Interviewer: Which surface does this nanobody cover?

Designer: A largely helical patch and a neighbouring strand on a Eubacteriales protein, the large polyvalent protein associated domain-containing protein. All structures and binding effects here are computed and would need checking by experiment.

Interviewer: The target sequence is: MSDIEEILAALTPKWFDRATVYTGSEGEFRYRFRREKETVSAAVYTRLCYEKAEDVEEREFPRDEQGVESLRQWVAERYQSFLSSNKG

The starting nanobody, numbered sequentially rather than by an antibody scheme, is: QVQLQESGGGLVQAGGSLRLSCAASGTIEDIFMTGWYRQAPGKERELVAGIYKDGETDYADSVKSRFTISRDNAKNTVYLQMNSLKPEDTAVYYCAAFLFDDGFRAYWGQGTQVTVSS

Structure prediction before any mutation:
């Protein structure tokens, strides 16, 4: 199980109630989650930090069980797309 | 920085009970959440139960009222009491500790098999 799969498996609405913002990476694939009032913003990017990266893809999800499931699926899909693009 | 030692898995008949233990050592004061996850063959790893630093708990709907997560701070150990076990509970159970250390980080145990026979 990759580190990102392990992280995604931990995410729940109660998790986001207790963590405001955090970042991580799997190799050059990078991600950032930020709790908003009613949503969670999820961003994926490469190479630089969130504030400097030019390839940021970002999406908001409701902060409920369905929204967190959609967030997990979206980040997993983006990670698989990243792996496919970077296979040598 | 965090080491997890799991125990308590095994074979049990449907309707029976097991108690899993997860003893933590190392830099445990930074743990944000400790939880039990499970993975059955061909399925995704799923949260079973978690306990946050503030004592709030989180449960999968499928185990609510049957499983109880608890923490003994004197022993730095988190327990999962599993009652009324069903064959559907058969899986490898993993203890996990999540913390913020130079970024977000997860530490996992080796897993313990729980098998519930009908």
């Amino acid at each position: 199980m990759s580190d990102i799969e392990e992280i995604l498996a931990a995410l729940t609405p109660k998790w986001f109630d207790r963590a405001t913002v955090y970042t991580g990476s799997e190799g050059e694939f990078r991600y950032r989650f930020r709790r908003e009032k009613e949503t969670v913003s999820a961003a994926v990017y490469t190479r630089l930090c969130y504030e400097k990266a030019e390839d940021v893809e970002e999406r908001e999800f409701p902060r409920d069980e369905q929204g967190v499931e959609s967030l997990r699926q979206w980040v997993a899909e983006r990670y698989q797309s990243f792996l496919s693009s970077n296979k040598g | 920085q965090v080491q997890l030692q799991e125990s308590g898995g095994g074979l049990v008949q449907a309707g029976g009970s097991l108690r899993l233990s997860c003893a933590a050592s190392g830099t445990i004061e930074d743990i944000f959440m400790t939880g039990w996850y499970r993975q059955a063959p061909g399925k995704e790893r799923e949260l079973v139960a978690g306990i946050y630093k503030d004592g709030e708990t989180d449960y999968a709907d499928s185990v609510k009222s049957r499983f109880t997560i608890s923490r003994d701070n004197a022993k730095n150990t988190v327990y999962l009491q599993m009652n009324s076990l069903k064959p559907e509970d058969t899986a490898v159970y993993y203890c996990a500790a999540f913390l913020f250390d130079d970024g977000f980080r997860a530490y996992w145990g080796q897993g313990t098999q729980v098998t519930v026979s009908s």

Would leucine in place of Phe32, valine in place of Asp54 and proline in place of Glu56 weaken its binding?

Designer: Yes, greatly, by prediction, and no reliable pose emerges. In the starting design, our incumbent, CDR1's Phe32 rests on target Trp15, Arg18 and Ala19, while CDR2's Asp54 and Glu56 form salt bridges with target Arg18 and Lys14. Removing both charges may contribute.

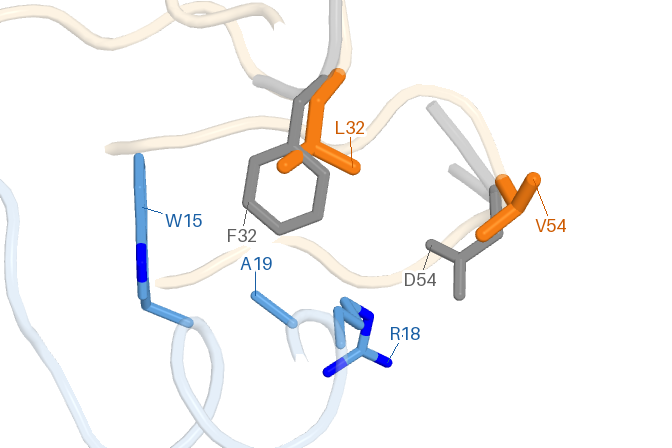
Leu32 and Val54 overlaid on the earlier pose near target Trp15, Arg18 and Ala19, with old side chains gray, new ones orange and target residues blue. Dashes in these pictures mark polar contacts in a single prediction; some don't hold up in repeat predictions, and the text doesn't count them.

Interviewer: What happens to affinity with glycine in place of Tyr52 and threonine in place of Ala106?

Designer: Predicted affinity falls sharply, with no dependable pose. CDR2's Tyr52 lies against target Lys14, Trp15 and Arg18, hydrogen bonding to Thr12 and Trp15's backbone. CDR3's Ala106 only grazes target Ile7, so I suspect the missing ring.

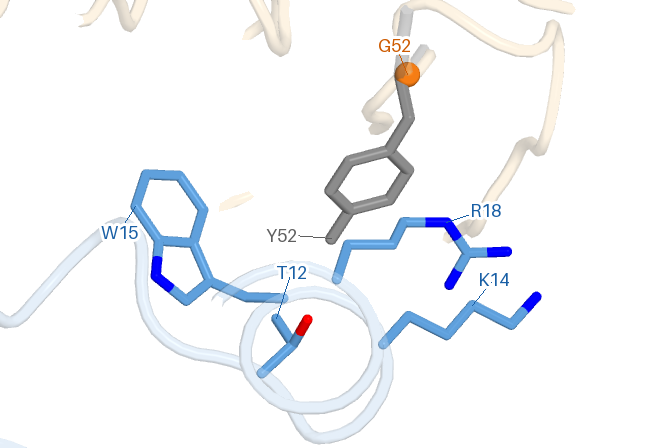
Gly52 overlaid on the earlier pose, with target Thr12, Lys14, Trp15 and Arg18.

Interviewer: Does aspartate in place of Gly103 improve binding?

Designer: Yes, modelled binding goes up, making this the incumbent. The CDR3 glycine hardly reaches target Thr23, whereas aspartate hydrogen bonds to it and rests against Gly24. A short polar side chain seems to suit this strand.

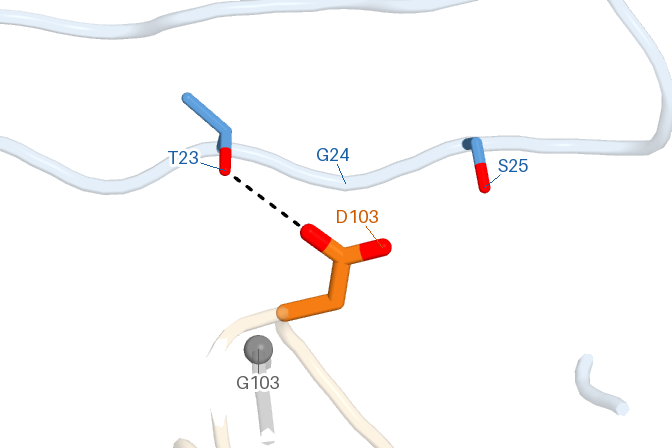
Asp103 with target Thr23, Gly24 and Ser25.

Interviewer: Would leucine in place of Met33 bind less well than that incumbent?

Designer: Yes, less well, by prediction. The CDR1 methionine lies against target Trp15, which the branched, less flexible leucine only brushes. Framework Arg45 also loses its salt bridge to target Glu6.

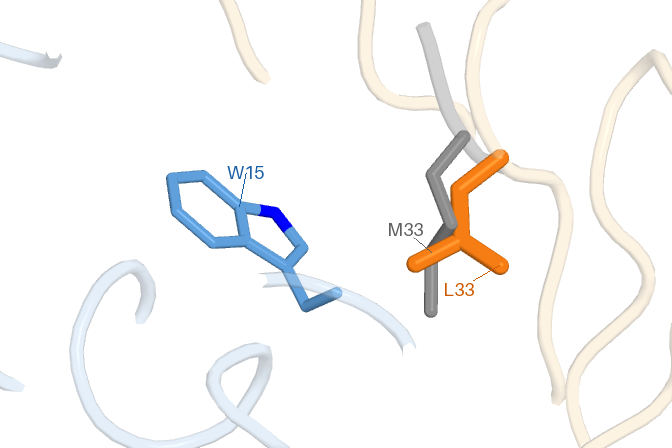
Leu33 with target Trp15.

Interviewer: How does affinity respond to tyrosine in place of Asp54, leucine in place of Phe98 and phenylalanine in place of Ala106?

Designer: It is expected to plunge, and the pose is uncertain. This removes Asp54's salt bridge to target Arg18 and the CDR3 ring covering target Ala10 and Trp15, while adding bulk near Ile7. Any of these could be responsible.

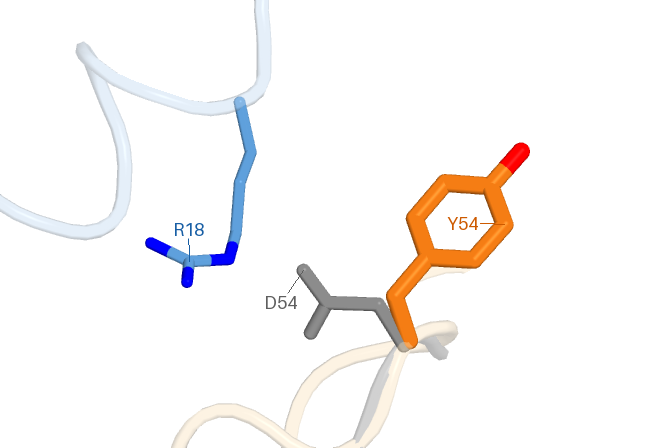
Tyr54 overlaid on the earlier pose, with target Arg18.

Interviewer: Do leucine in place of Tyr52, tyrosine in place of Phe104 and glutamine in place of Arg105 help?

Designer: No, computed binding is far worse, without a credible pose. Position 52 loses its ring, and CDR3's 104 brings a hydroxyl to a hydrophobic patch of target Ile7, Trp15 and Tyr22. Arg105 has no lasting contact to lose.

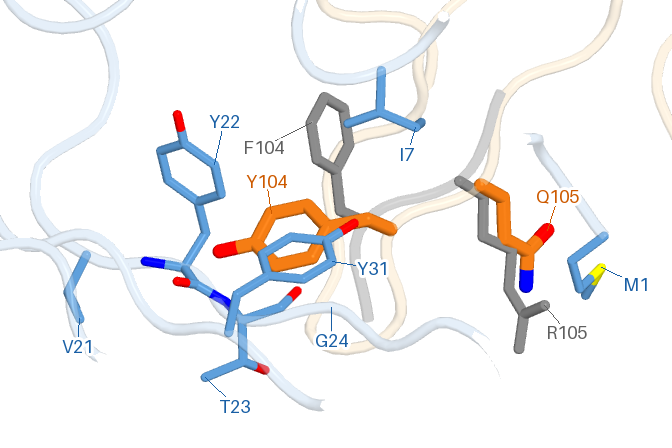
Tyr104 and Gln105 overlaid on the earlier pose, near target Ile7, Tyr22 and Thr23.

Interviewer: Would asparagine in place of Phe32, phenylalanine in place of Tyr52 and tyrosine in place of Phe100 weaken binding?

Designer: Yes, in the model, and the pose shifts. Asn32 makes no stable contact, Phe52 keeps the packing but loses both hydrogen bonds, and CDR3's ring at 100 moves from target Tyr22 to Trp15. The effects can't be separated.

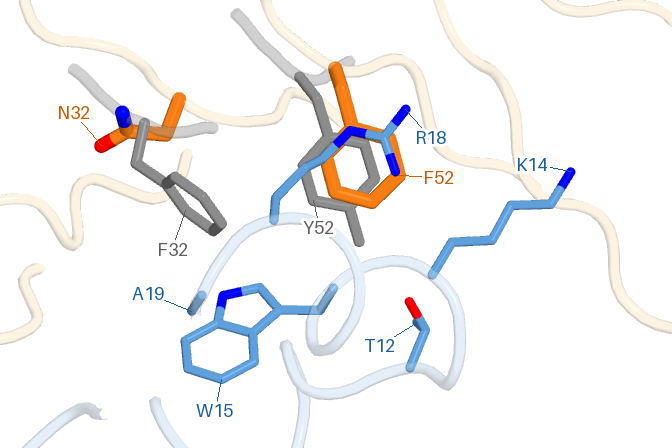
Phe52 and Asn32 with target Thr12, Lys14, Trp15, Arg18 and Ala19.

Interviewer: What do methionine in place of Asp54, proline in place of Asp58 and tyrosine in place of Phe100 do to affinity?

Designer: Predicted affinity drops steeply, leaving no trustworthy pose. Methionine cannot form the salt bridge with target Arg18. Proline cannot replace Asp58's hydrogen bond to target Thr12, and may distort CDR2.

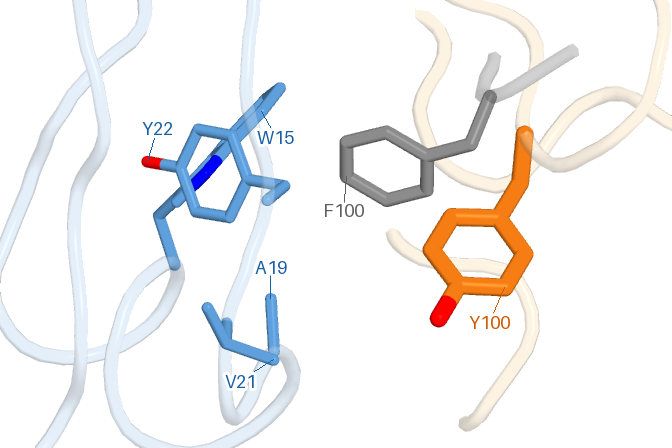
Tyr100 overlaid on the earlier pose, with target Trp15, Ala19, Val21 and Tyr22.

Interviewer: Is binding better with leucine in place of Glu56, arginine in place of Thr57 and asparagine in place of Phe100?

Designer: No, it is predicted to be much worse, with no settled pose. Glu56 now pairs with both target Lys14 and Arg18, which leucine cannot do. Thr57's backbone bonds to Lys14, so arginine there might be repelled, and Asn100 gives up the ring against target Tyr22.

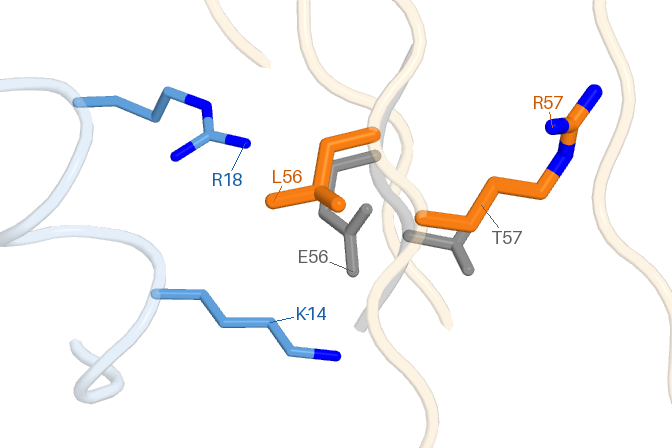
Leu56 and Arg57 with target Lys14 and Arg18.

Interviewer: Would aspartate in place of Glu56 and tryptophan in place of Phe100 bind less well?

Designer: Yes, by prediction. Asp56 keeps both salt bridges but stops packing against target Arg18. Trp100 trades target Tyr22 for Ala19, while the binder's Phe32 and Met33 lose contacts, perhaps through crowding.

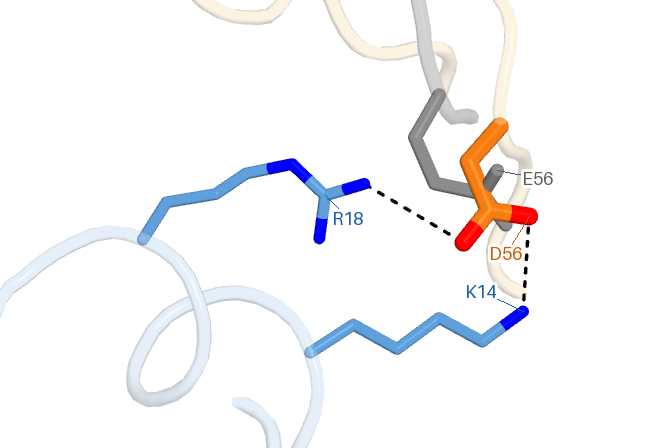
Asp56 with target Lys14 and Arg18.

Interviewer: Where does affinity go with phenylalanine in place of Tyr52, glutamate in place of Asp58 and isoleucine in place of Phe104?

Designer: Computed affinity rises, and all three join the incumbent. Phe52 keeps its packing, so the hydroxyl appears dispensable. Glu58 still bonds to target Thr12, and Ile104 keeps the hydrophobic patch and a backbone bond to target Thr23. The binder's Asp102 gains a backbone bond to Thr23 too, which may help.

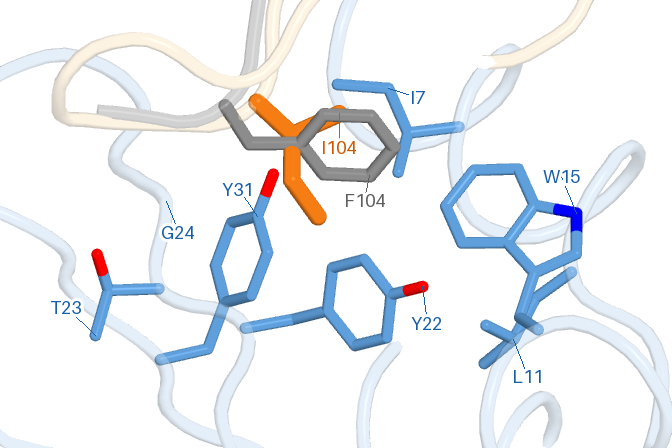
Ile104 with target Ile7, Trp15, Tyr22 and Thr23.

Interviewer: Does histidine in place of Glu58 strengthen binding?

Designer: No, predicted binding is far worse, and no convincing pose remains. Glutamate bonds to target Thr12 and lies against Lys14. A bulky, mostly neutral ring probably suits that spot poorly.

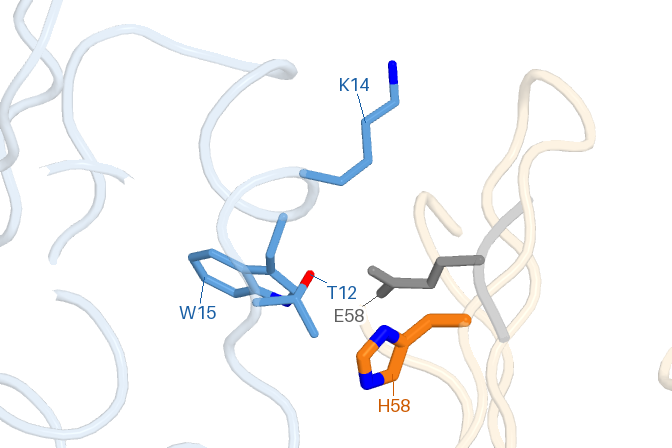
His58 with target Thr12, Lys14 and Trp15.

Interviewer: Would leucine in place of Phe52, proline in place of Glu58 and tyrosine in place of Phe100 bind less well?

Designer: Yes, far less well in the model, with no reliable pose. The ring over target Trp15 and the acid beside Thr12 both go, and a hydroxyl arrives where Phe100 meets target Val21 and Tyr22.

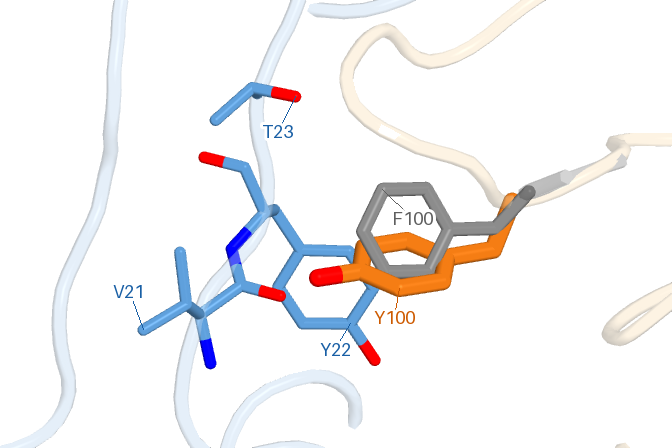
Tyr100 overlaid on the earlier pose, with target Val21, Tyr22 and Thr23.

Interviewer: What happens to affinity with leucine in place of Met33 and aspartate in place of Glu56?

Designer: It is predicted to rise, and both enter the incumbent. Met33 by now only skims target Trp15, and leucine restores that packing, while Asp56 keeps both salt bridges. Each appeared in a losing trial, so their surroundings seem to matter.

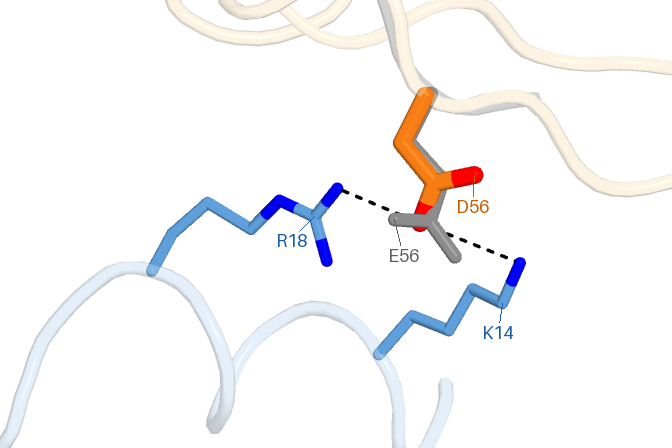
Asp56 with target Lys14 and Arg18.

Interviewer: Do isoleucine in place of Phe52, glutamine in place of Arg105 and valine in place of Ala106 improve binding?

Designer: No, expected binding is much worse, and the pose is unresolved. Positions 105 and 106 scarcely engage the target, so the likelier cause is losing the flat ring against target Lys14, Trp15 and Arg18.

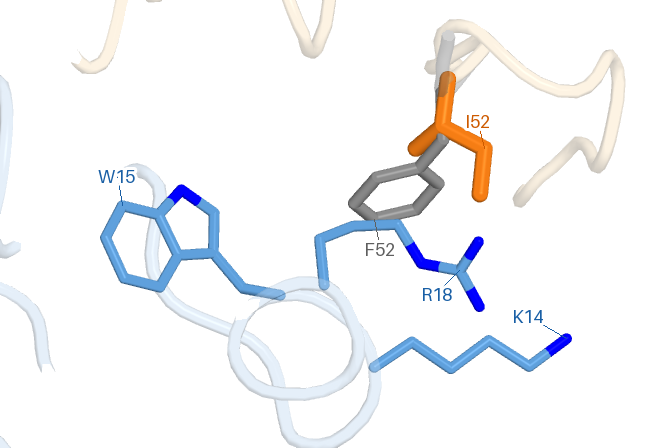
Ile52 with target Lys14, Trp15 and Arg18.

Interviewer: Would asparagine in place of Phe32, tryptophan in place of Phe100 and glycine in place of Asp102 weaken binding?

Designer: No, it is predicted to improve, so this becomes the incumbent. Asn32 lets go of target Trp15 and Tyr22, while Trp100 spans both plus Arg18. Gly102 loses the bond to target Thr23. Shrinking 32 may make room for tryptophan, which lost earlier alongside Phe32, but no variant isolates that.

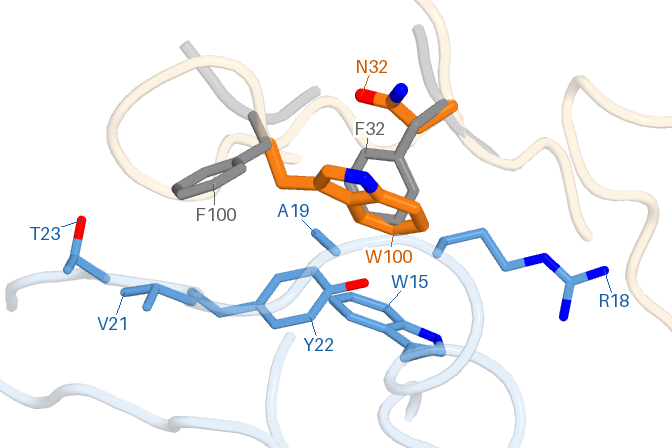
Trp100 and Asn32 with target Trp15, Arg18 and Tyr22.

Interviewer: How does affinity fare with tyrosine in place of Trp100, glycine in place of Asp101 and arginine in place of Asp103?

Designer: Modelled affinity falls heavily. Tyr100 keeps the same partners, and 101 has no steady contact either way. Arg103 loses the hydrogen bond to target Thr23 and sits near target Arg30, so repulsion is plausible.

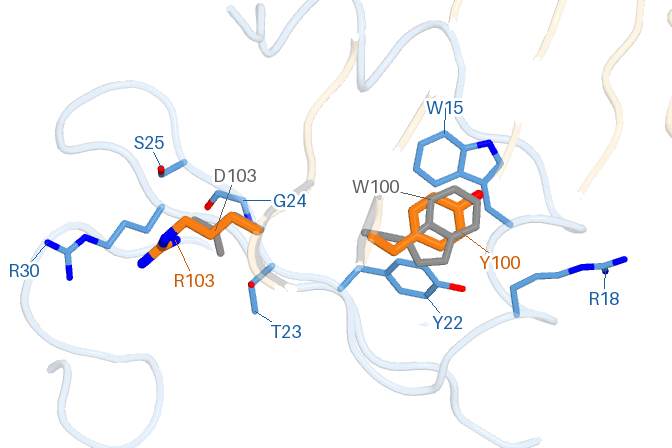
Tyr100 and Arg103 with target Trp15, Tyr22, Thr23 and Arg30.

Interviewer: Does threonine in place of Glu58 help?

Designer: No, computed binding is worse. Threonine loses the hydrogen bond to target Thr12 and only grazes Lys14. Since aspartate and glutamate both make that bond, a carboxylate seems preferred.

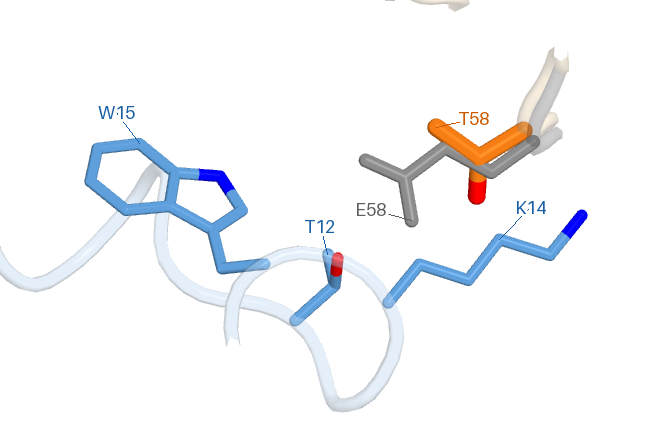
Thr58 with target Thr12, Lys14 and Trp15.

Interviewer: Would valine in place of Leu33, aspartate in place of Phe52 and phenylalanine in place of Trp100 bind less well?

Designer: Yes, far less well, by prediction. Positions 33 and 52 both leave target Trp15, and Phe100 misses Arg18. Asp52 and Glu58 gain salt bridges to target Arg18 while Asp54 loses its own. Extra charge pairing apparently cannot replace the packing.

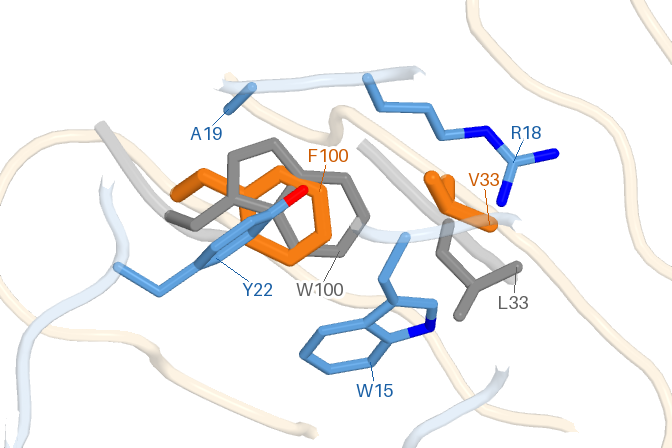
Phe100 and Val33 with target Trp15, Arg18, Ala19 and Tyr22.

Interviewer: Which design comes out best?

Designer: The incumbent carrying Asn32, Leu33, Phe52, Asp56, Glu58, Trp100, Gly102, Asp103 and Ile104. It is predicted to bind far better than the start, with a confidently modelled interface.

Its sequence is: QVQLQESGGGLVQAGGSLRLSCAASGTIEDINLTGWYRQAPGKERELVAGIFKDGDTEYADSVKSRFTISRDNAKNTVYLQMNSLKPEDTAVYYCAAFLWDGDIRAYWGQGTQVTVSS

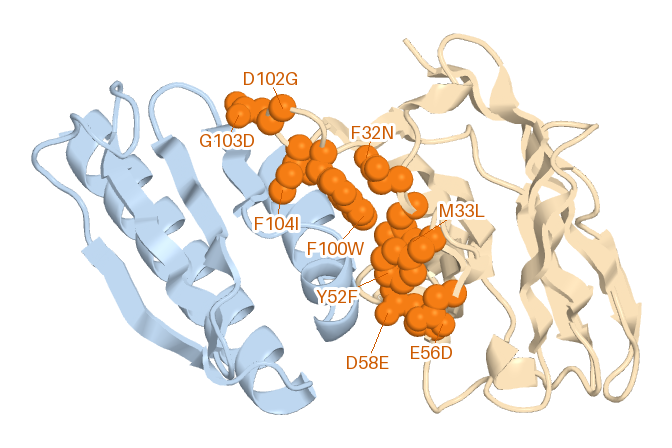
The final complex, with the target pale blue, the binder pale orange and changed side chains as orange spheres.

Interviewer: What does this target want from a binder?

Designer: The predictions favor hydrophobic cover for target Trp15, supplied by the binder's Leu33, Phe52, Phe98, Trp100 and Ile104, with Trp100 paired with a small residue at 32. They favor acids at binder positions 54 and 56 facing target Lys14 and Arg18, at 58 for Thr12, and at 103 for Thr23. Framework Tyr37, Arg45 and Trp108 hold target Ala10 and Glu6.

They disfavor losing the ring at 52, removing the CDR2 acids, proline at 56 or 58, and positive charge at 103. Most of those warnings come from combined changes, so they are less certain than the evidence against histidine or threonine at 58.